The target is a bacterial thiol-disulfide oxidoreductase.

Target sequence: MTAQLHVVFDGNCGFCTRAVGWAQKLDRGHRVELHASQVPGVLDRFGVTPEQADAAVWAVREEWGVGGHAVGGAHAVAVVLDTALGIHVTERVYGLPLIGRALEAAYRWVAEHRRHFPGVTPWCEQHPGQCGPGH

Starting minibinder sequence: NVLAALHLLLHFPSMPLVLARIRRRFEERREERGLSPEEEEEEAERALEAAEDAMIEAMIEHVRRNL

This is the structural model for those sequences.
């Protein structure tokens, strides 16, 4: 089974690790593959800078090639929901006037307050041999 | 349908808020029940996981019914 979407997340963030677990639980067709940004080569593979990875989650579609079409933040969430659930509508709703801005504002608020939300053991602590130095 | 997709997009961001409320409620109950810090953390985590699973199943069912 070949992944259709790659998700790059902060593997040193416990909330972030918990949040991508939600995407895995939704993904009954096994179409989404998760990548911690701290794994050597991941950022280069998907064309995501360390600064981008620190600021937001990123999604890259397999069909567009692995190095150039990453979407981030609430846009990435919409793409993940569509892919995991096998639908084609949430990215279009994200693209409607004002809705995308509102969703990005909500994403930014959650990201800024992430230390107040329940997390899990960070992914890189769960897989210490796979992660390199933090960026 | 736009409304169904909007409900889905709003459902997902509400999950951290629901989990934070559940954790806060368990901290309040911990004082009443006298559990050790370790027992409190395990009980709270089980409750959080149960809520996550319920919300995930609700999202999947919403998609099946409306999308």
């Amino acid at each position: 089974m070949t992944a259709q979407l790659h998700v790059v997340f902060d593997g040193n963030c416990g909330f972030c690790t918990r949040a991508v677990g939600w995407a895995q639980k939704l993904d009954r067709g096994h179409r989404v593959e998760l990548h911690a940004s701290q794994v050597p080569g991941v950022l280069d593979r998907f064309g995501v800078t360390p600064e981008q990875a620190d600021a937001a989650v990123w999604a890259v579609r397999e069909e567009w090639g692995v190095g150039g079409h990453a979407v981030g933040g609430a846009h990435a969430v919409a793409v993940v929901l569509d892919t995991a659930l096998g639908i084609h509508v949430t990215e279009r709703v994200y693209g409607l006037p004002l809705i995308g801005r509102a969703l990005e504002a909500a994403y930014r608020w959650v990201a800024e307050h992430r230390r107040h939300f329940p997390g899990v053991t960070p992914w890189c602590e769960q897989h210490p041999g796979q992660c390199g130095p933090g960026h | 349908n736009v409304l169904a997709a909007l409900h889905l997009l709003l459902h997902f961001p509400s999950m951290p808020l629901v989990l934070a409320r559940i954790r806060r409620r368990f901290e309040e109950r911990r004082e009443e029940r006298g559990l050790s810090p370790e027992e409190e953390e395990e009980e709270a985590e089980r409750a959080l996981e149960a809520a996550e699973d319920a919300m995930i199943e609700a999202m999947i069912e919403h998609v099946r019914r409306n999308l």

All structures and binding effects here were computed rather than measured.

The first mutant, L8G+I60T, was predicted to fall far short of the starting design, the initial baseline. L8, on the binder's first helix, had rested against target L85 and T90, while I60, on the second, had met target R28. The mutant could not be placed reliably on the target. Glycine removes a hydrophobic side chain and loosens a helix, which may have been costly, though I60T could share the blame.

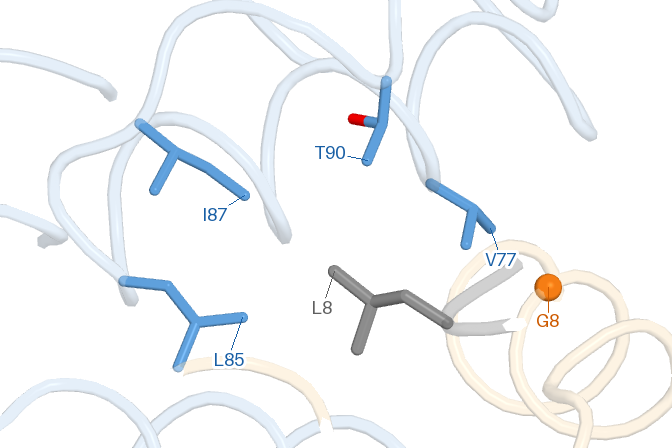
L8G overlaid on the baseline pose near target V77, L85, I87 and T90, with the old side chain gray, the new one orange and target residues blue. In every panel, a dashed line is a polar contact in that particular model; only those that persist from model to model count as bonds in the text.

With L9I+M15L+L48S in place, predicted binding fell sharply. Binder L9 had nestled among target A78, T90, V93 and L103, M15 had touched target W22, and L48 had lain against target R18 and P118. No trustworthy pose emerged, but two reshaped side chains and a small, polar serine could have disturbed the fit of both helices.

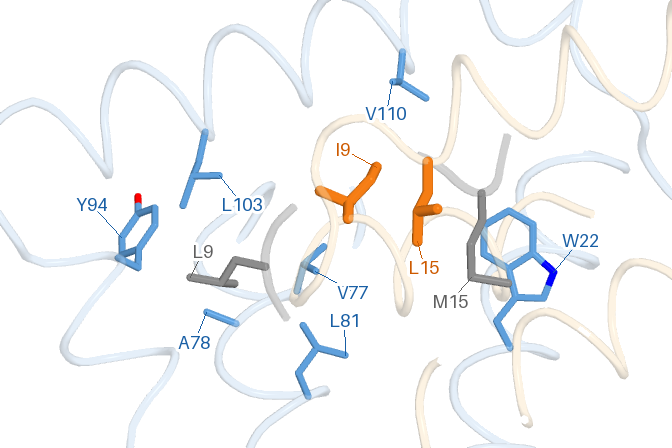
L9I and M15L overlaid on the baseline pose, with target W22, A78 and L103.

The I56Y+M59A+I60Y mutant showed greatly reduced binding in the model, with no dependable pose. The original residues had together covered target W22, K25, L26 and R28. Two bulky tyrosines may have crowded this surface, while alanine would have offered target L26 little to lean on.

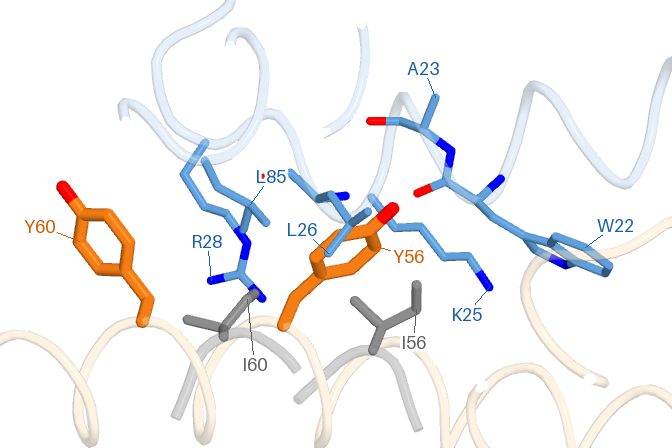
I56Y and I60Y overlaid on the baseline pose, with target W22, K25, L26 and R28.

The model estimated that L9M+E45P severely diminished binding, and it left the binder's placement uncertain. Binder L9 had filled a mostly hydrophobic patch, and E45 had formed a salt bridge with target R18. Proline removes that charge and tends to break helices, making it a plausible culprit, although methionine was not tested alone.

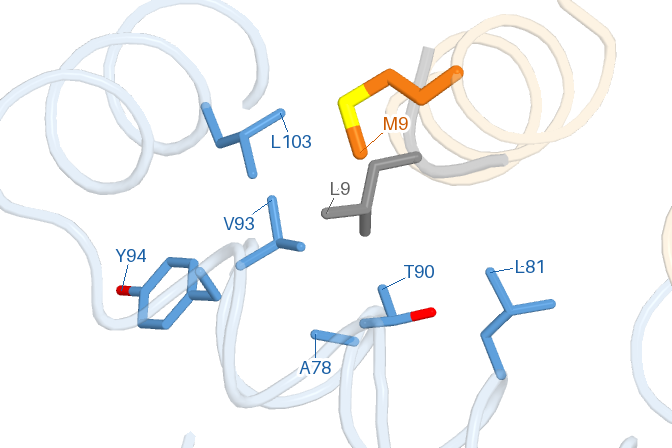
L9M among target A78, T90, V93 and L103.

Compared with the baseline, L17I+D53E produced about equivalent predicted binding and was not kept. Binder L17 had touched target W109 and F117, whereas isoleucine only grazed F117. The salt bridge from binder position 53 to target K25 disappeared, as did the one from binder E57 to target R28, suggesting that neither was essential.

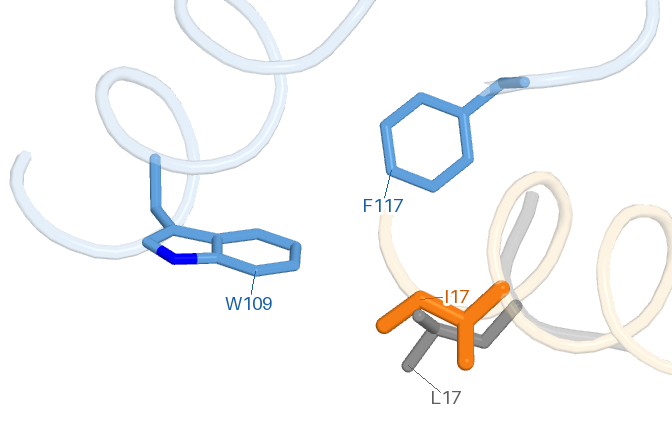
L17I beside target W109 and F117.

L19K+E57H was predicted to underperform the baseline badly, and it yielded no convincing pose. Binder L19 had sat against target W22 and P118, and E57 had paired with target R28. Since the previous mutant tolerated losing that pair, the likelier problem was a positive lysine on a nonpolar surface close to target R18.

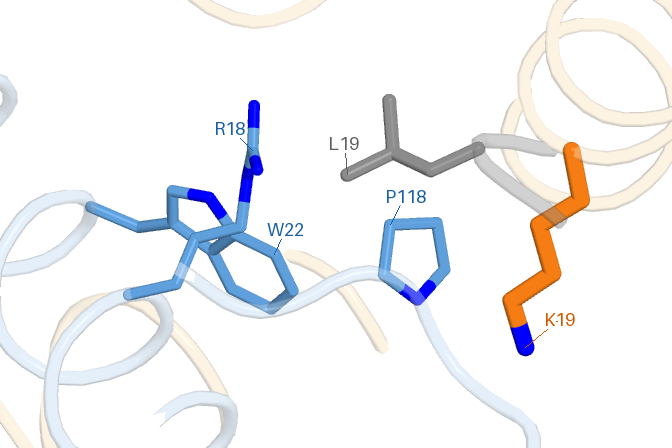
L19K overlaid on the baseline pose, with target R18, W22 and P118.

With E45D+I56Y, computed binding dropped steeply and the pose was unresolved. Aspartate kept the charge of binder E45 but had less reach toward target R18. Binder I56 had fitted against target W22, K25 and L26, and a second setback involving tyrosine hinted at limited room there, though both came with other mutations.

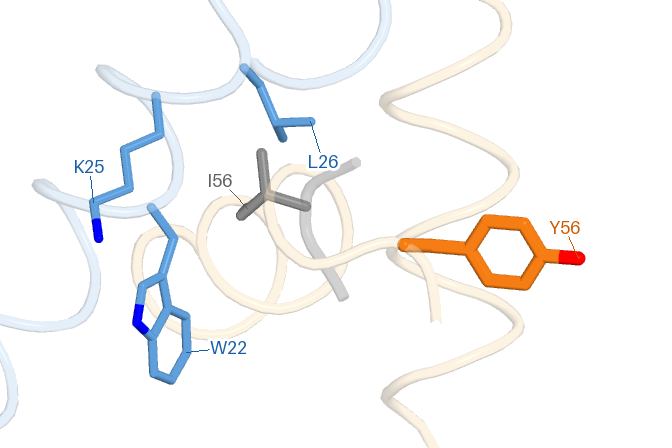
I56Y overlaid on the baseline pose, with target W22, K25 and L26.

The A5N+R23L mutant showed much weaker predicted binding. Binder A5 had tucked against target V89 and V93, and R23 had reached target P118. A larger, polar asparagine probably suited the two valines poorly, but there was no reliable structure in which to check.

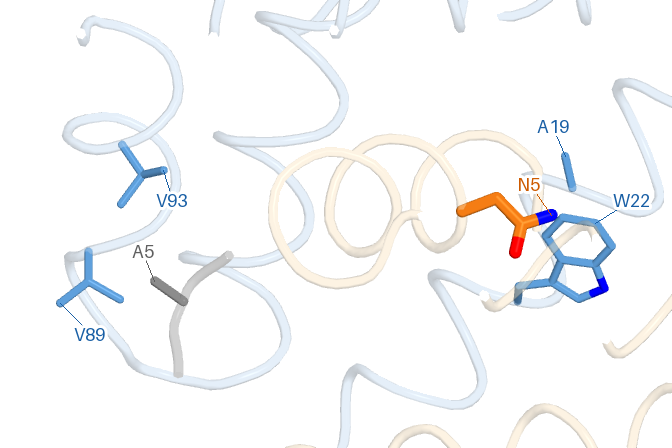
A5N overlaid on the baseline pose, with target V89 and V93.

By the model's estimate, L9H+L48F boosted binding, and it became the new baseline. Histidine kept leucine's contacts with target A78, T90, V93 and L103 and added a hydrogen bond to the backbone of T90, which may have offset the cost of burying a polar ring. Binder F48 stayed against target R18 and P118, both reasonable partners for an aromatic face. Nearby, binder F12 traded target L26 and L81 for Y107 and V110, binder P13 gained target A106, and binder L17 lost target F117. Either mutation could have driven the gain.

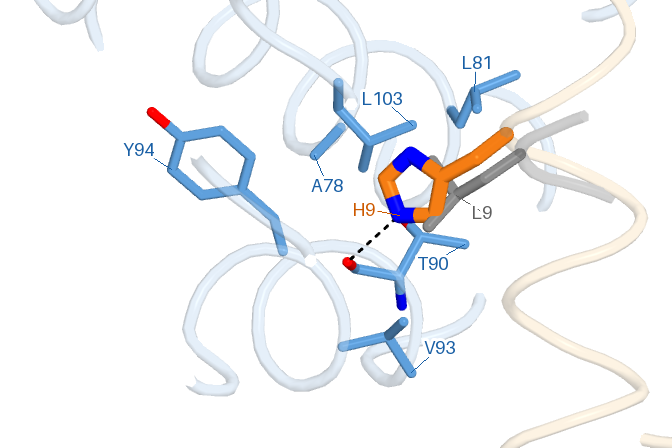
L9H among target A78, T90, V93 and L103.

Against this new baseline, P16F+M59E gave far looser predicted binding and no credible pose. Binder P16 had sat among the rings of target F15, W22 and F117, where phenylalanine may have been too large. Binder M59 had touched target L26, an unpromising neighbor for a charged glutamate.

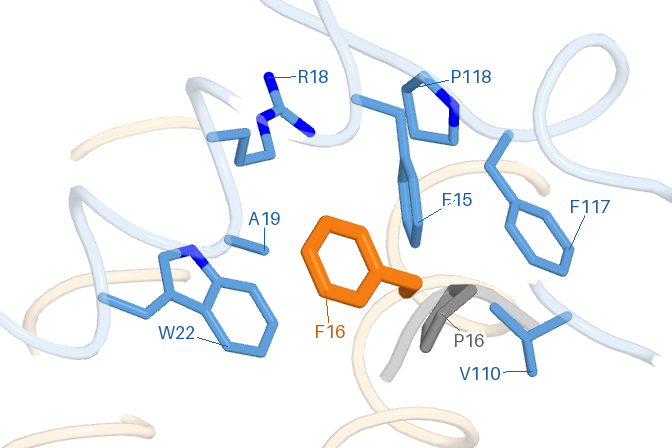
P16F among target F15, W22 and F117.

P13F+L17F+H62F outperformed the baseline in the predictions, and all three mutations were carried forward. Where binder P13 had touched target A106, F13 reached target V77, L103 and Y107. Binder F17 kept target W109 and added V110 and F117. Binder F12 switched back to its earlier partners, L6 gained target I99, and H9 lost target V93. Position 62 made no lasting contact before or after, so fuller hydrophobic packing by the other two rings seemed the likeliest explanation.

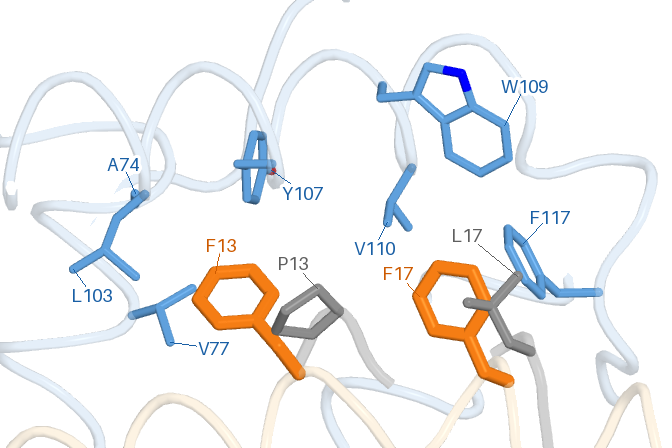
P13F and L17F with target V77, L103, Y107, W109, V110 and F117.

Once F12L+F13E+R23K was introduced, predicted binding fell. Leucine at binder position 12 kept target W22 and L81 but lost L26 and V77. Glutamate only skimmed the largely hydrophobic surface that F13 had covered. Lysine still touched target P118 but lacked the hydrogen bond that R23 had by then formed with the backbone of target H116. These losses apparently outweighed a new contact between binder H9 and target L81.

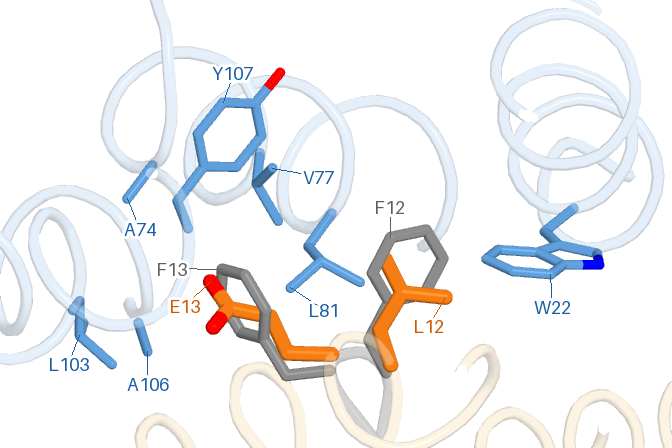
F12L and F13E with target W22, V77, L81, L103 and Y107.

The L6I+I56L mutant showed essentially unchanged binding in the model, so the baseline stayed. Isoleucine only brushed target V93 and I99, which binder L6 had pressed against, while binder L67 picked up target I87. Leucine at position 56 preserved the contacts with target W22, K25 and L26, suggesting that a similarly sized aliphatic side chain could serve there.

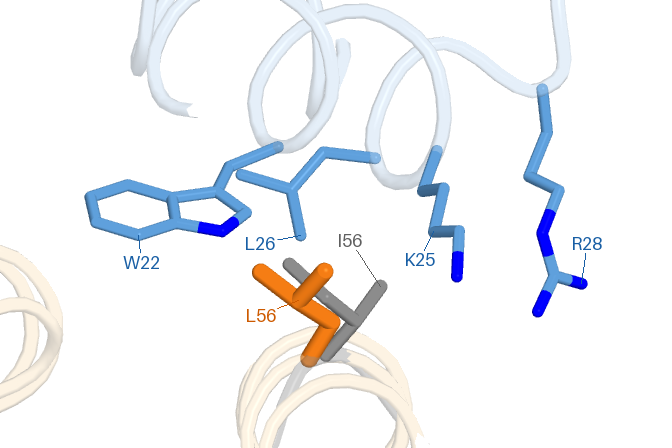
I56L beside target W22, K25 and L26.

The calculations indicated that R23F+V63W greatly diminished binding. Phenylalanine could not make arginine's hydrogen bond to the backbone of target H116, and it hardly reached target P118. Binder V63 had touched both target L85 and I87, but the much larger tryptophan met only I87. Extra bulk seemed to offer little when it did not fit the surface.

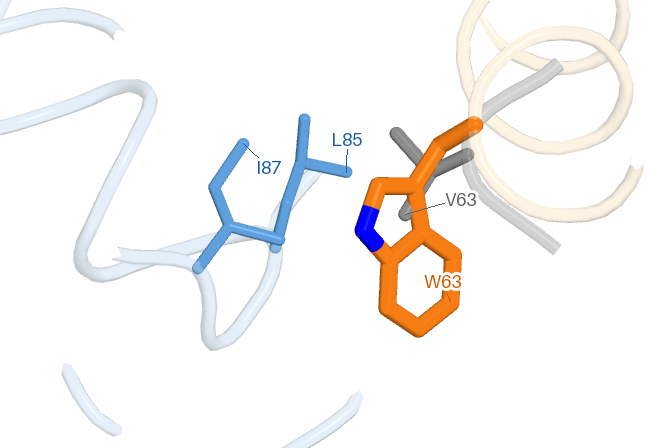
V63W beside target L85 and I87.

Relative to the baseline, R29H+A44M produced tighter predicted binding, and both mutations were kept. Neither binder position made a persistent contact with the target before or after, so the contacts did not explain the gain.

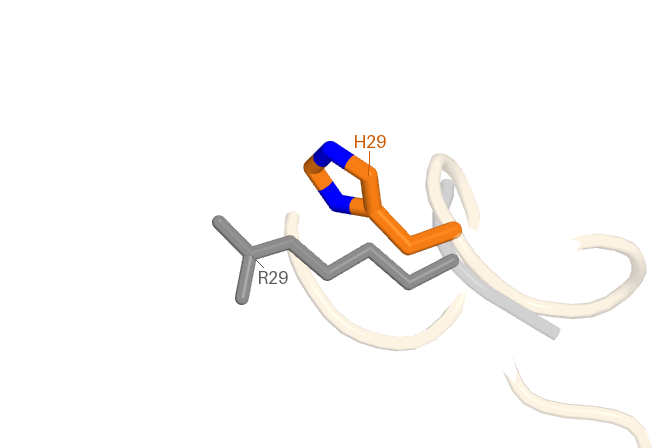
R29H, with no target residue close enough to be drawn.

H9I+F13Y+E52W was predicted to trail that baseline by a wide margin. Isoleucine lost target A78 and the hydrogen bond to the backbone of target T90. Tyrosine kept target V77 and Y107 and added A106. Tryptophan still lay against target W22 but gave up E52's hydrogen bond to it and its salt bridge with target R18. Elsewhere, binder E49 paired with target R18 and K25, and L19 regained target W22, while binder F12 lost target W22 and L26, and L6 lost target I99. The missing polar bonds were a plausible cause, though no mutation was isolated.

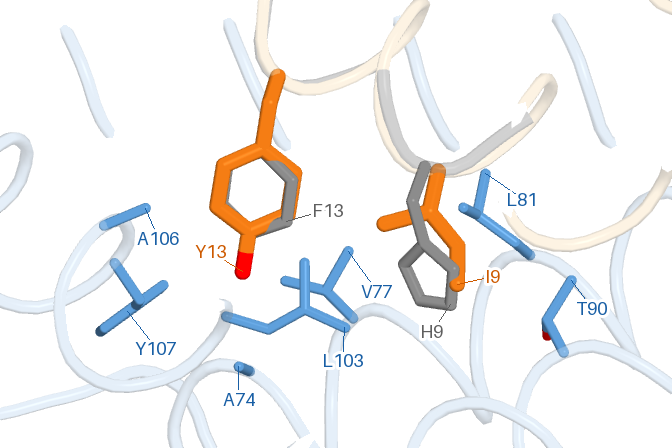
H9I and F13Y with target V77, T90, L103, A106 and Y107.

The best design therefore carried L9H+P13F+L17F+R29H+A44M+L48F+H62F. It was predicted to bind far better than the start, with a confidently modelled interface.

Final sequence: NVLAALHLHLHFFSMPFVLARIRRRFEEHREERGLSPEEEEEEMERAFEAAEDAMIEAMIEFVRRNL

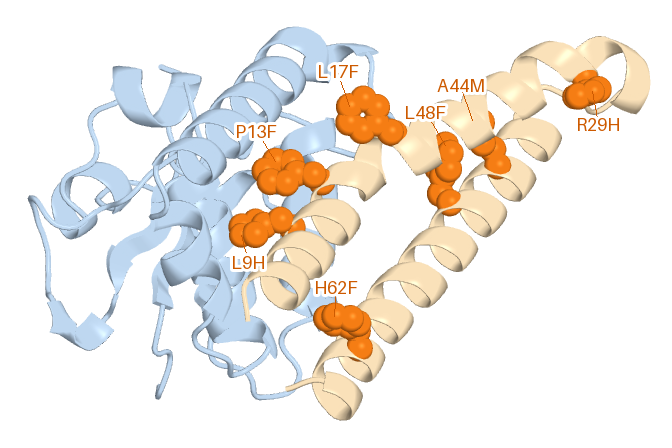
The final complex, with the target pale blue, the binder pale orange and side chains that differ from the start as orange spheres.

For this target, the predictions favored a broad hydrophobic face on the binder's first helix. Phenylalanines at 12, 13 and 17 covered the surface around target W22, V77, Y107 and W109, supported by compact A5 and P16 and by leucines at 8 and 19. Binder H9 and R23 added hydrogen bonds to the target's backbone. On the second helix, the favored design placed E45, F48 and E52 around target R18, a medium aliphatic residue at 56, and nonpolar side chains at 59, 60 and 63. The salt bridges from binder positions 53 and 57 appeared dispensable.

The predictions disfavored mutants that put charge at binder positions 13, 19 or 59, large rings at 16, 23, 52, 56, 60 or 63, or helix breakers at 8 or 45. Because every mutation came with at least one other, these preferences are best treated as inferences to test one position at a time.